The target was 2-aminomuconate deaminase from Pseudomonas.

Target sequence: MKNDPIQRCFSAAKWEKAGGYCRALRAGNIIVTSGTVAFDEDGNPYAPNDVYLQTRRCLEIIEAALQQLGTDRTRIIATRMYTTNVNWWPEIAKAHKAFFDGCEPTTMLLGVCALIGPEYLVEIEAQAQAATP

Starting minibinder sequence: GFLEEKRRALREFRRVIAETRDKKLRRLMRLIARDFERAIRDAAAKPEPSEAAVEDLLYIQRYMQKLSRKSRALNQ

Predicted starting complex, target first:
């Protein structure tokens, strides 16, 4: 039997190959992303010490992956956000609001003790549902 | 108007990028410029930019100004 279509996309982050995972995966109309921290085009930390810009960058990386898989932010139904300091939630929320203005998903924000490196202040995962044909 | 001023700020920032000698900073500035450009396009897609869109553009612009100052300092 031919394999059913599962589409994957990858990014510049070296840890995807090292850890055996992709940036996002589409199975039918459901798309999920890996947890995404704010990295630049070289895979290095983006805007250290600025949680607003990091939140924005996480969402941009996520949307770029969705676009490779045939959709965009308007089809994101949930975001889950993890931060090393929940007191930053007003800045995280402002960036999230600006990104989703007019297409608001469900969301969650949790405090965690650490992310993969000390420069990363926020990590985001998302789930999208592509339009039905 | 507001978006026209942001387009002018983007053009000025791109000139600073071209003059930036530090390779790591220049790559970051290019990424920020693309983010700013996208934010302008998103805001322009509506008859009037939302408050959230205005705040986003102002935030990024302040960061661009910080990077421009850093570029000048490193070019010395």
């Amino acid at each position: 039997m031919k394999n059913d279509p599962i589409q994957r996309c990858f990014s510049a982050a070296k840890w995807e190959k090292a850890g055996g995972y992709c940036r996002a995966l589409r199975a039918g109309n459901i798309i999920v992303t890996s947890g995404t921290v704010a990295f630049d085009e070289d895979g290095n930390p983006y805007a250290p010490n600025d949680v607003y810009l990091q939140t924005r960058r996480c969402l941009e990386i996520i949307e770029a992956a969705l676009q490779q898989l045939g959709t965009d932010r308007t089809r994101i139904i949930a975001t889950r956000m993890y931060t090393t300091n929940v007191n930053w939630w007003p800045e995280i929320a402002k960036a999230h609001k600006a990104f989703f203005d007019g297409c608001e998903p469900t969301t969650m924000l949790l405090g965690v003790c650490a992310l993969i490196g000390p420069e990363y202040l926020v990590e985001i995962e998302a789930q999208a549902q592509a339009a039905t044909p | 108007g507001f978006l026209e001023e942001k387009r002018r700020a983007l053009r000025e920032f791109r000139r600073v990028i071209a003059e930036t000698r530090d390779k790591k900073l220049r790559r970051l500035m290019r990424l920020i410029a693309r983010d700013f450009e996208r934010a302008i396009r998103d805001a322009a897609a509506k008859p009037e930019p939302s408050e959230a869109a205005v705040e986003d553009l102002l935030y990024i612009q302040r960061y661009m100004q910080k990077l421009s100052r850093k570029s000048r300092a490193l070019n010395q």

All structures and binding outcomes described here were computed, and none was measured.

## Step 1: D56Q

The binder's Asp56, on helix 3, formed a salt bridge with target Arg56, hydrogen-bonded to Tyr52 and rested against Ala98. Against the target, D56Q made for a far worse predicted binder than the starting design, which remained the running best. The variant could not be placed reliably on the target. Glutamine can hydrogen-bond but is neutral, so losing the charge pair was the likely cause.

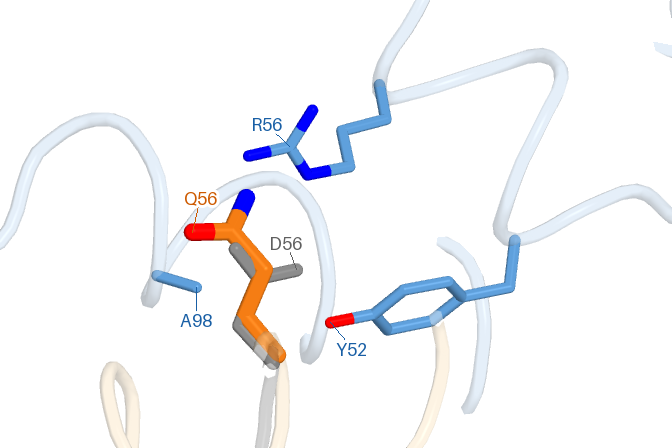
D56Q laid onto the earlier pose, with the old side chain gray, the new one orange, and target Tyr52, Arg56 and Ala98 blue. In every panel, a dashed line is a polar contact in that particular model; only those that persist from model to model count as bonds in the text.

## Step 2: R34P

R34P replaced a helix 2 arginine that paired with target Glu41. With this substitution on the binder, predicted binding was flat versus the running best, and it was not kept. Proline made no lasting contact, and binder Leu28 and Leu31 lost touch with target Tyr46 and Arg57, respectively. The salt bridge seemed dispensable, though the contacts did not explain why a residue that usually disrupts helices was tolerated.

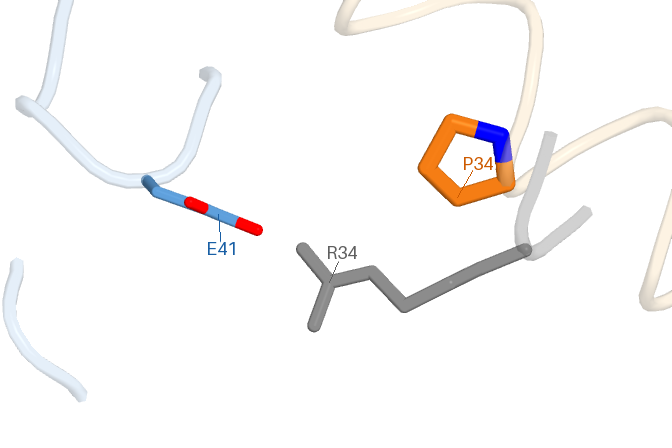
R34P, shown with target Glu41.

## Step 3: I60M

Binder Ile60, on helix 3, lay against target Arg56. For the I60M variant, the interface was predicted to bind better, making it the running best. Methionine touched the same arginine, while binder Asp35 traded its hydrogen bond to target Tyr46 for contact with Glu60. The flexible, unbranched chain may have fitted better in this setting, but the contacts gave no clear reason.

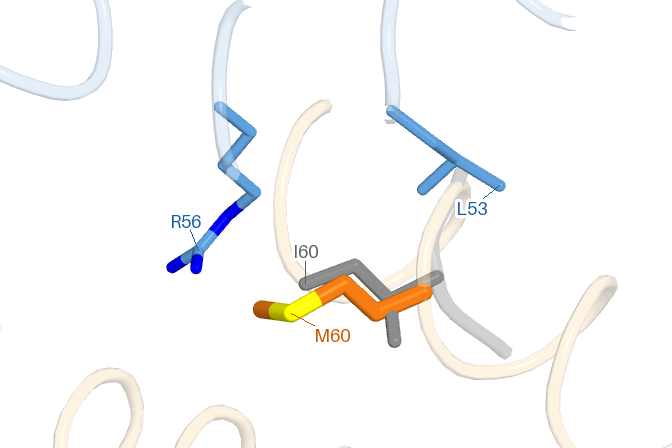
I60M, shown with target Leu53 and Arg56.

## Step 4: A52H

The binder's Ala52, on helix 3, sat against target Ala98. A52H made for a far worse binder in the prediction and was dropped. No dependable bound arrangement emerged. An imidazole ring was probably too bulky for a spot where two alanines had let the helices approach closely.

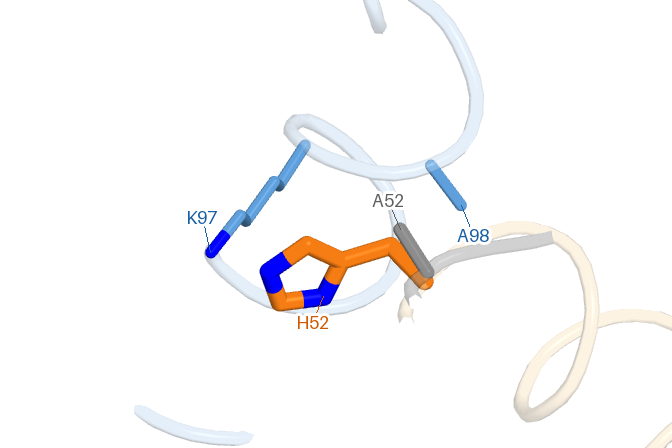
A52H laid onto the earlier pose, with target Lys97 and Ala98.

## Step 5: D35S

Binder Asp35, on helix 2, touched target Glu60, putting two negative charges together. With D35S on the binder, computed binding went up versus the running best, and the substitution was carried forward with I60M. Serine hydrogen-bonded to Glu60. The small, neutral hydroxyl probably turned a repulsion into a favorable polar contact.

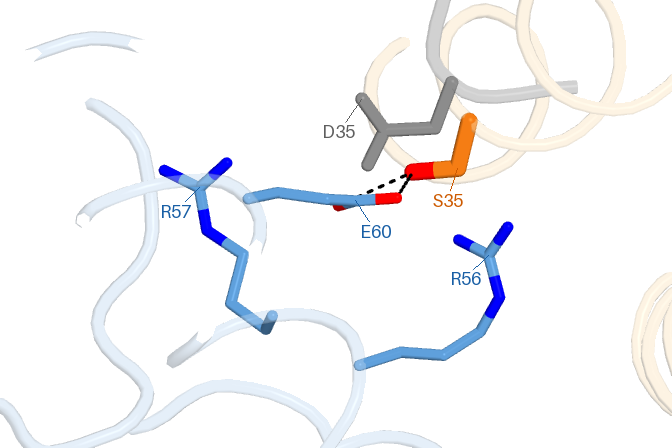
D35S, shown with target Arg56, Arg57 and Glu60.

## Step 6: D56M

D56M replaced the binder aspartate that engaged target Tyr52, Arg56 and Ala98. For this variant, the modelled interface bound far worse, so the running best stood. The prediction did not settle on a trustworthy placement. Methionine offers nonpolar surface, but presumably could replace neither the salt bridge nor the hydrogen bond of the carboxylate.

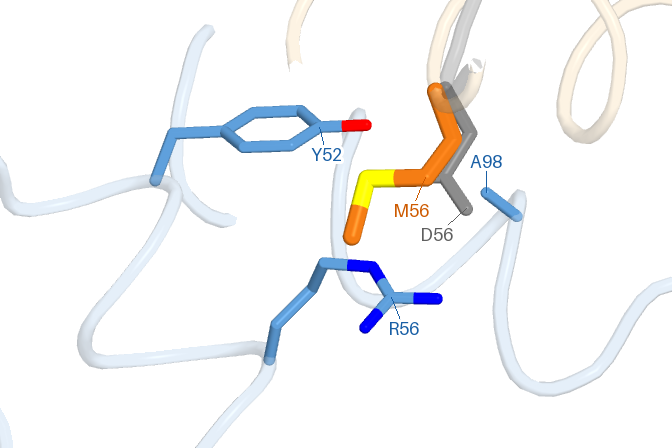
D56M laid onto the earlier pose, with target Tyr52, Arg56 and Ala98.

## Step 7: R27I

Binder Arg27, on helix 2, formed a salt bridge with Asp42 in a target loop. Against the target, R27I made for an essentially unchanged predicted binder and was not adopted. Isoleucine leaned on target Asp40, while binder Leu31 reached target Glu41 and binder Ile32 reached target Leu53. This added packing may have offset the lost charge pair.

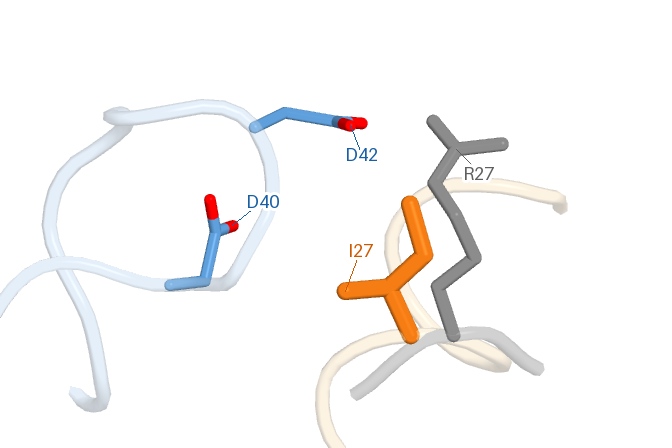
R27I, shown with target Asp40 and Asp42.

## Step 8: S50H

Ser50, in the binder loop before helix 3, hydrogen-bonded to target Asp101. S50H left predicted binding flat versus the running best, so serine stayed. Histidine kept the hydrogen bond and also lay against Asp101. The loop apparently had room for a larger polar residue but gained little from it.

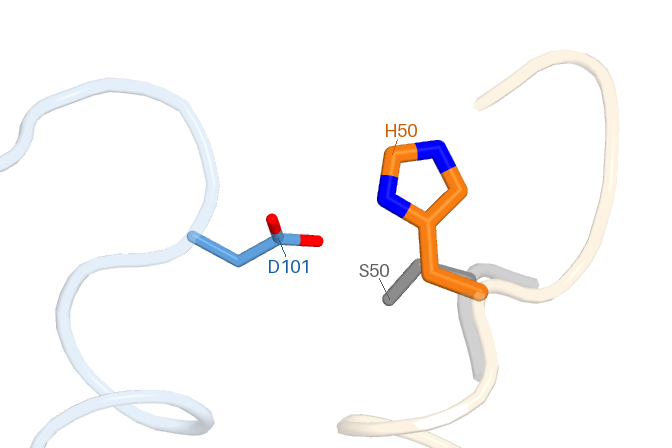
S50H, shown with target Asp101.

## Step 9: Y59D

The binder's Tyr59, on helix 3, hydrogen-bonded to target Asp50 and lay across Asp50, Tyr52 and Leu53. For the Y59D variant, the interface was predicted to bind far worse, and it was discarded. Of those partners, aspartate kept only Tyr52. It paired with target Lys94 but sat close to Glu91, and that repulsion, together with the lost ring contacts, probably outweighed the new salt bridge.

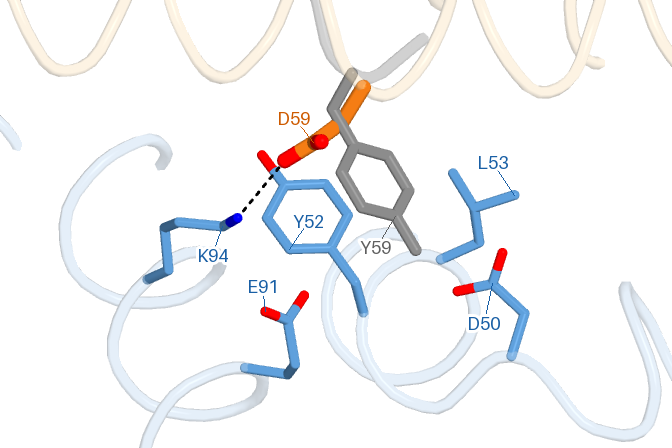
Y59D, shown with target Asp50, Tyr52, Leu53, Glu91 and Lys94.

## Step 10: Y59R

Y59R replaced the same binder tyrosine, with its contacts to target Asp50, Tyr52 and Leu53. It made for a better predicted binder and joined I60M and D35S in the running best. Arginine stayed against target Tyr52 and formed a salt bridge with Glu91, despite the nearby positive charge of Lys94. Binder Tyr63 gained contact with target Tyr46 and Ala47, while binder Asp42 lost its bridge to target Arg73. A long side chain able to both lie along Tyr52 and pair with Glu91 likely suited this patch.

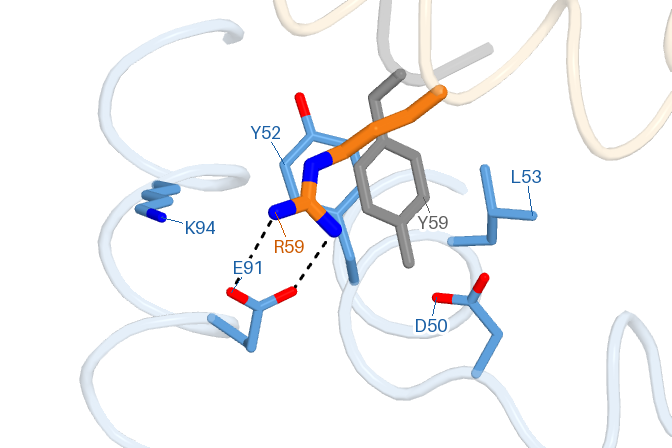
Y59R, shown with target Asp50, Tyr52, Leu53, Glu91 and Lys94.

## Step 11: R59I

Binder Arg59 now touched target Tyr52 and paired with Glu91, near Lys94. With R59I on the binder, computed binding went down versus the running best, and arginine was retained. Isoleucine still met Tyr52 but could not pair with Glu91. Binder Tyr63 lost target Tyr46 and Ala47, though binder Asp42 regained target Arg73. This suggested that nonpolar contact alone did not match what arginine supplied.

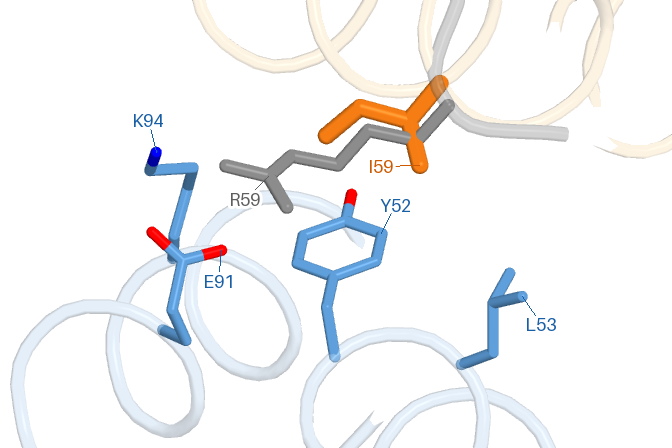
R59I, shown with target Tyr52, Leu53, Glu91 and Lys94.

## Step 12: L31T

The binder's Leu31, on helix 2, nestled among target Asp40, Glu41, Tyr46 and Arg57. For the L31T variant, the modelled interface bound far worse, and leucine stayed. Threonine touched the same residues and added a hydrogen bond to the Glu41 backbone. Among other shifts, binder Arg38 came near the like-charged target Arg57, and binder Tyr63 lost target Tyr46. The shorter, more polar side chain probably filled the site less well.

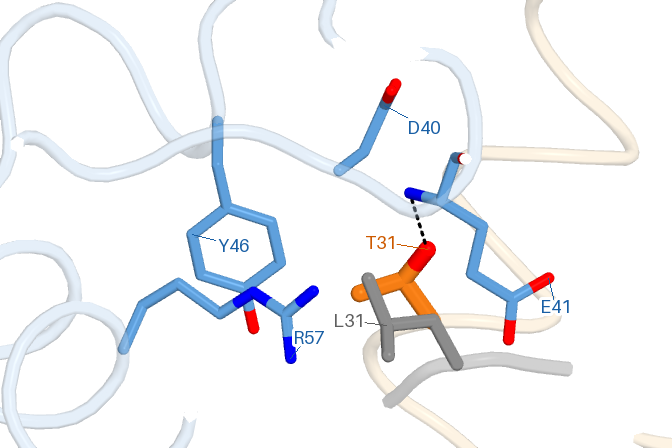
L31T, shown with target Asp40, Glu41, Tyr46 and Arg57.

## Step 13: D56Y

D56Y put an aromatic ring where the binder's aspartate met target Tyr52, Arg56 and Ala98. Against the target, it made for a far worse predicted binder and was set aside. Tyrosine lay against target Leu53 and Arg56 without the salt bridge or the Tyr52 hydrogen bond. Binder Ser35 and Lys46 also lost their links to target Glu60 and Asp101, respectively. Added bulk seemingly could not stand in for the charge.

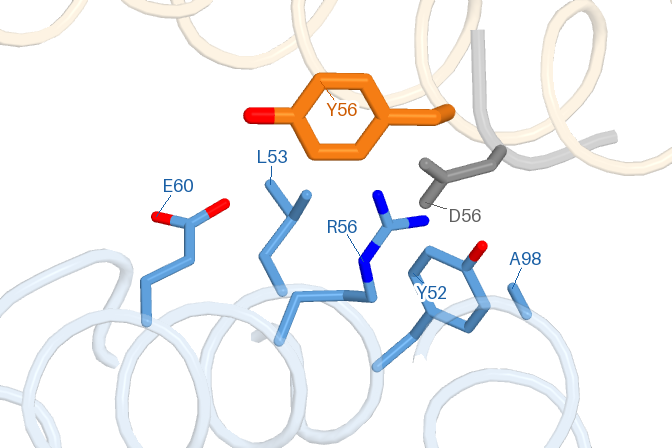
D56Y, shown with target Tyr52, Leu53, Arg56, Glu60 and Ala98.

## Step 14: A39Y

Binder Ala39, on helix 2, only grazed target Arg56. A39Y sent predicted binding sharply down versus the running best and was not kept. Tyrosine pressed against target Arg56 and Glu60 and hydrogen-bonded to both. However, binder Ser35, Asp56 and Met60 lost their respective contacts with target Glu60, Ala98 and Arg56. The ring probably crowded its neighbors away from more useful interactions.

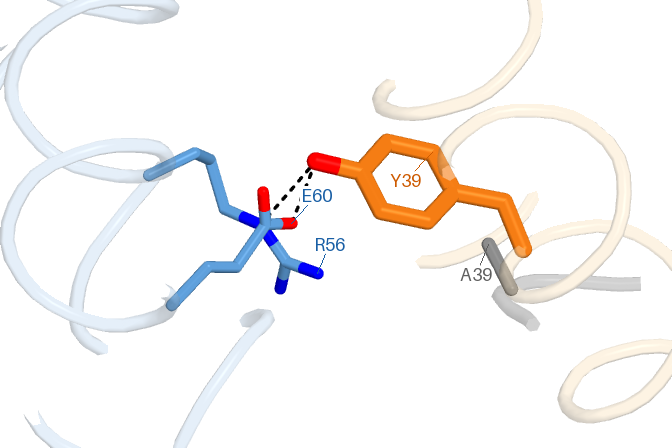
A39Y, shown with target Arg56 and Glu60.

## Step 15: M60I

M60I restored the starting residue where binder Met60 lay against target Arg56. For this variant, the interface was predicted to bind about the same, and methionine remained. Isoleucine still touched Arg56, while binder Ile32 met target Tyr46 and binder Asp42 paired with target Arg73. Methionine's earlier advantage may have depended on the surrounding sequence, which had since acquired D35S and Y59R.

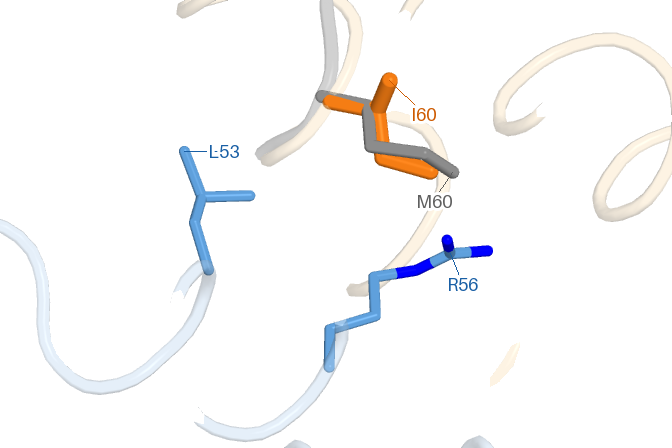
M60I, shown with target Leu53 and Arg56.

## Step 16: L31M

L31M changed the binder leucine lying among target Asp40, Glu41, Tyr46 and Arg57. It made for a practically unchanged binder in the prediction and was not carried forward. Methionine kept all those partners, binder Ile32 reached target Tyr46, and binder Ser35 gained a hydrogen bond to target Arg56. A hydrophobic chain of similar size appeared to serve equally well.

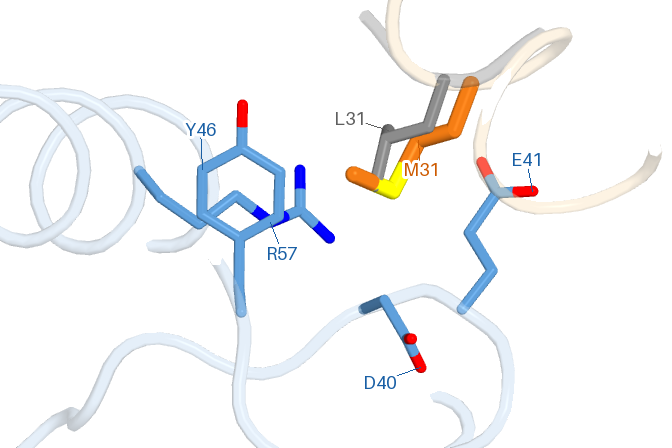
L31M, shown with target Asp40, Glu41, Tyr46 and Arg57.

## Step 17: L31S

Binder Leu31 still contacted target Asp40, Glu41, Tyr46 and Arg57. With L31S, computed binding fell far below the running best, which was retained. Serine touched Asp40 and Tyr46 and hydrogen-bonded to Glu41, but no longer reached Arg57. Binder Lys46 also lost its salt bridge to target Asp101. As with threonine, a hydrogen bond apparently could not repay the loss of hydrophobic bulk.

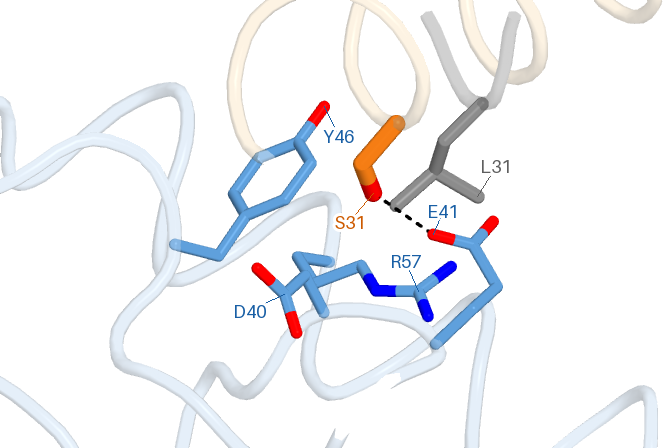
L31S, shown with target Asp40, Glu41, Tyr46 and Arg57.

## Step 18: R27L

R27L removed the binder arginine that paired with target Asp42. For this variant, the modelled interface bound worse, so arginine stayed. Leucine merely brushed that aspartate, and no contacts appeared elsewhere. Unlike isoleucine, it seemed to give up the salt bridge without any packing in return.

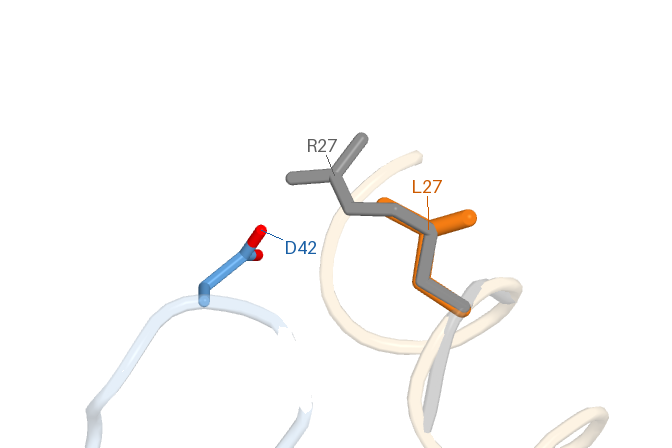
R27L, shown with target Asp42.

## Step 19: D56F

Binder Asp56 still paired with target Arg56, hydrogen-bonded to Tyr52 and touched Ala98. Against the target, D56F made for a far worse predicted binder and was dropped. Phenylalanine rested on target Leu53 and Arg56 with neither polar interaction. Binder Met60 lost target Arg56, and binder Glu55 came near the like-charged target Glu91. The missing carboxylate was again the likely cause.

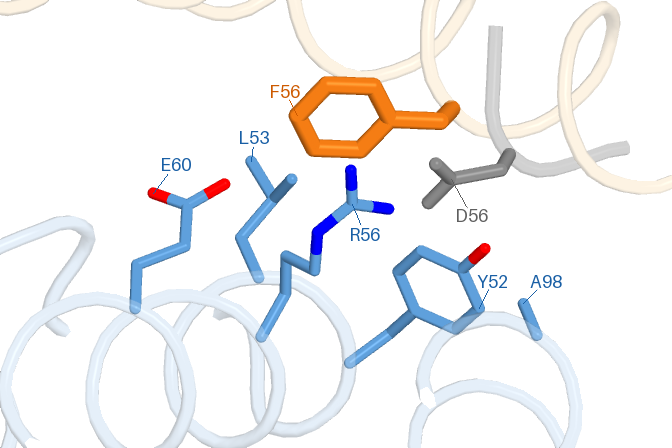
D56F, shown with target Tyr52, Leu53, Arg56, Glu60 and Ala98.

## The resulting design

The overall best design came from step 10 and carried D35S, Y59R and I60M. It was predicted to bind far better than the starting design, with a confidently modelled interface.

Final sequence: GFLEEKRRALREFRRVIAETRDKKLRRLMRLIARSFERAIRDAAAKPEPSEAAVEDLLRMQRYMQKLSRKSRALNQ

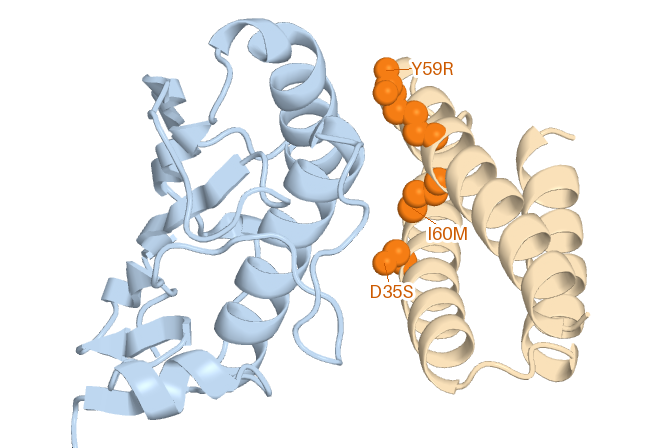
The whole final complex, with the target pale blue, the binder pale orange and the side chains that differ from the start as orange spheres.

## What this target wants from a binder

On binder helix 3, the predictions strongly favored aspartate at position 56, engaging target Arg56 and Tyr52. Glutamine, methionine, tyrosine and phenylalanine all fared far worse there. Binder position 59 did best with arginine, reaching target Tyr52 and Glu91, and poorly with aspartate. At binder position 60, either methionine or isoleucine served against target Arg56 in the final sequence.

On binder helix 2, the predictions favored a sizeable hydrophobic residue at position 31, leucine or methionine, and a neutral serine over an acid at position 35, facing target Glu60. Binder Arg34 and Ser50 each tolerated the one replacement tried, while Arg27 was replaced without predicted cost only when new packing appeared.

The predictions argued against large rings in place of binder Ala39 and Ala52, small polar residues at binder position 31, and negative charges beside target Glu60 or Glu91. New hydrogen bonds did not appear to help when they came at the expense of existing packing.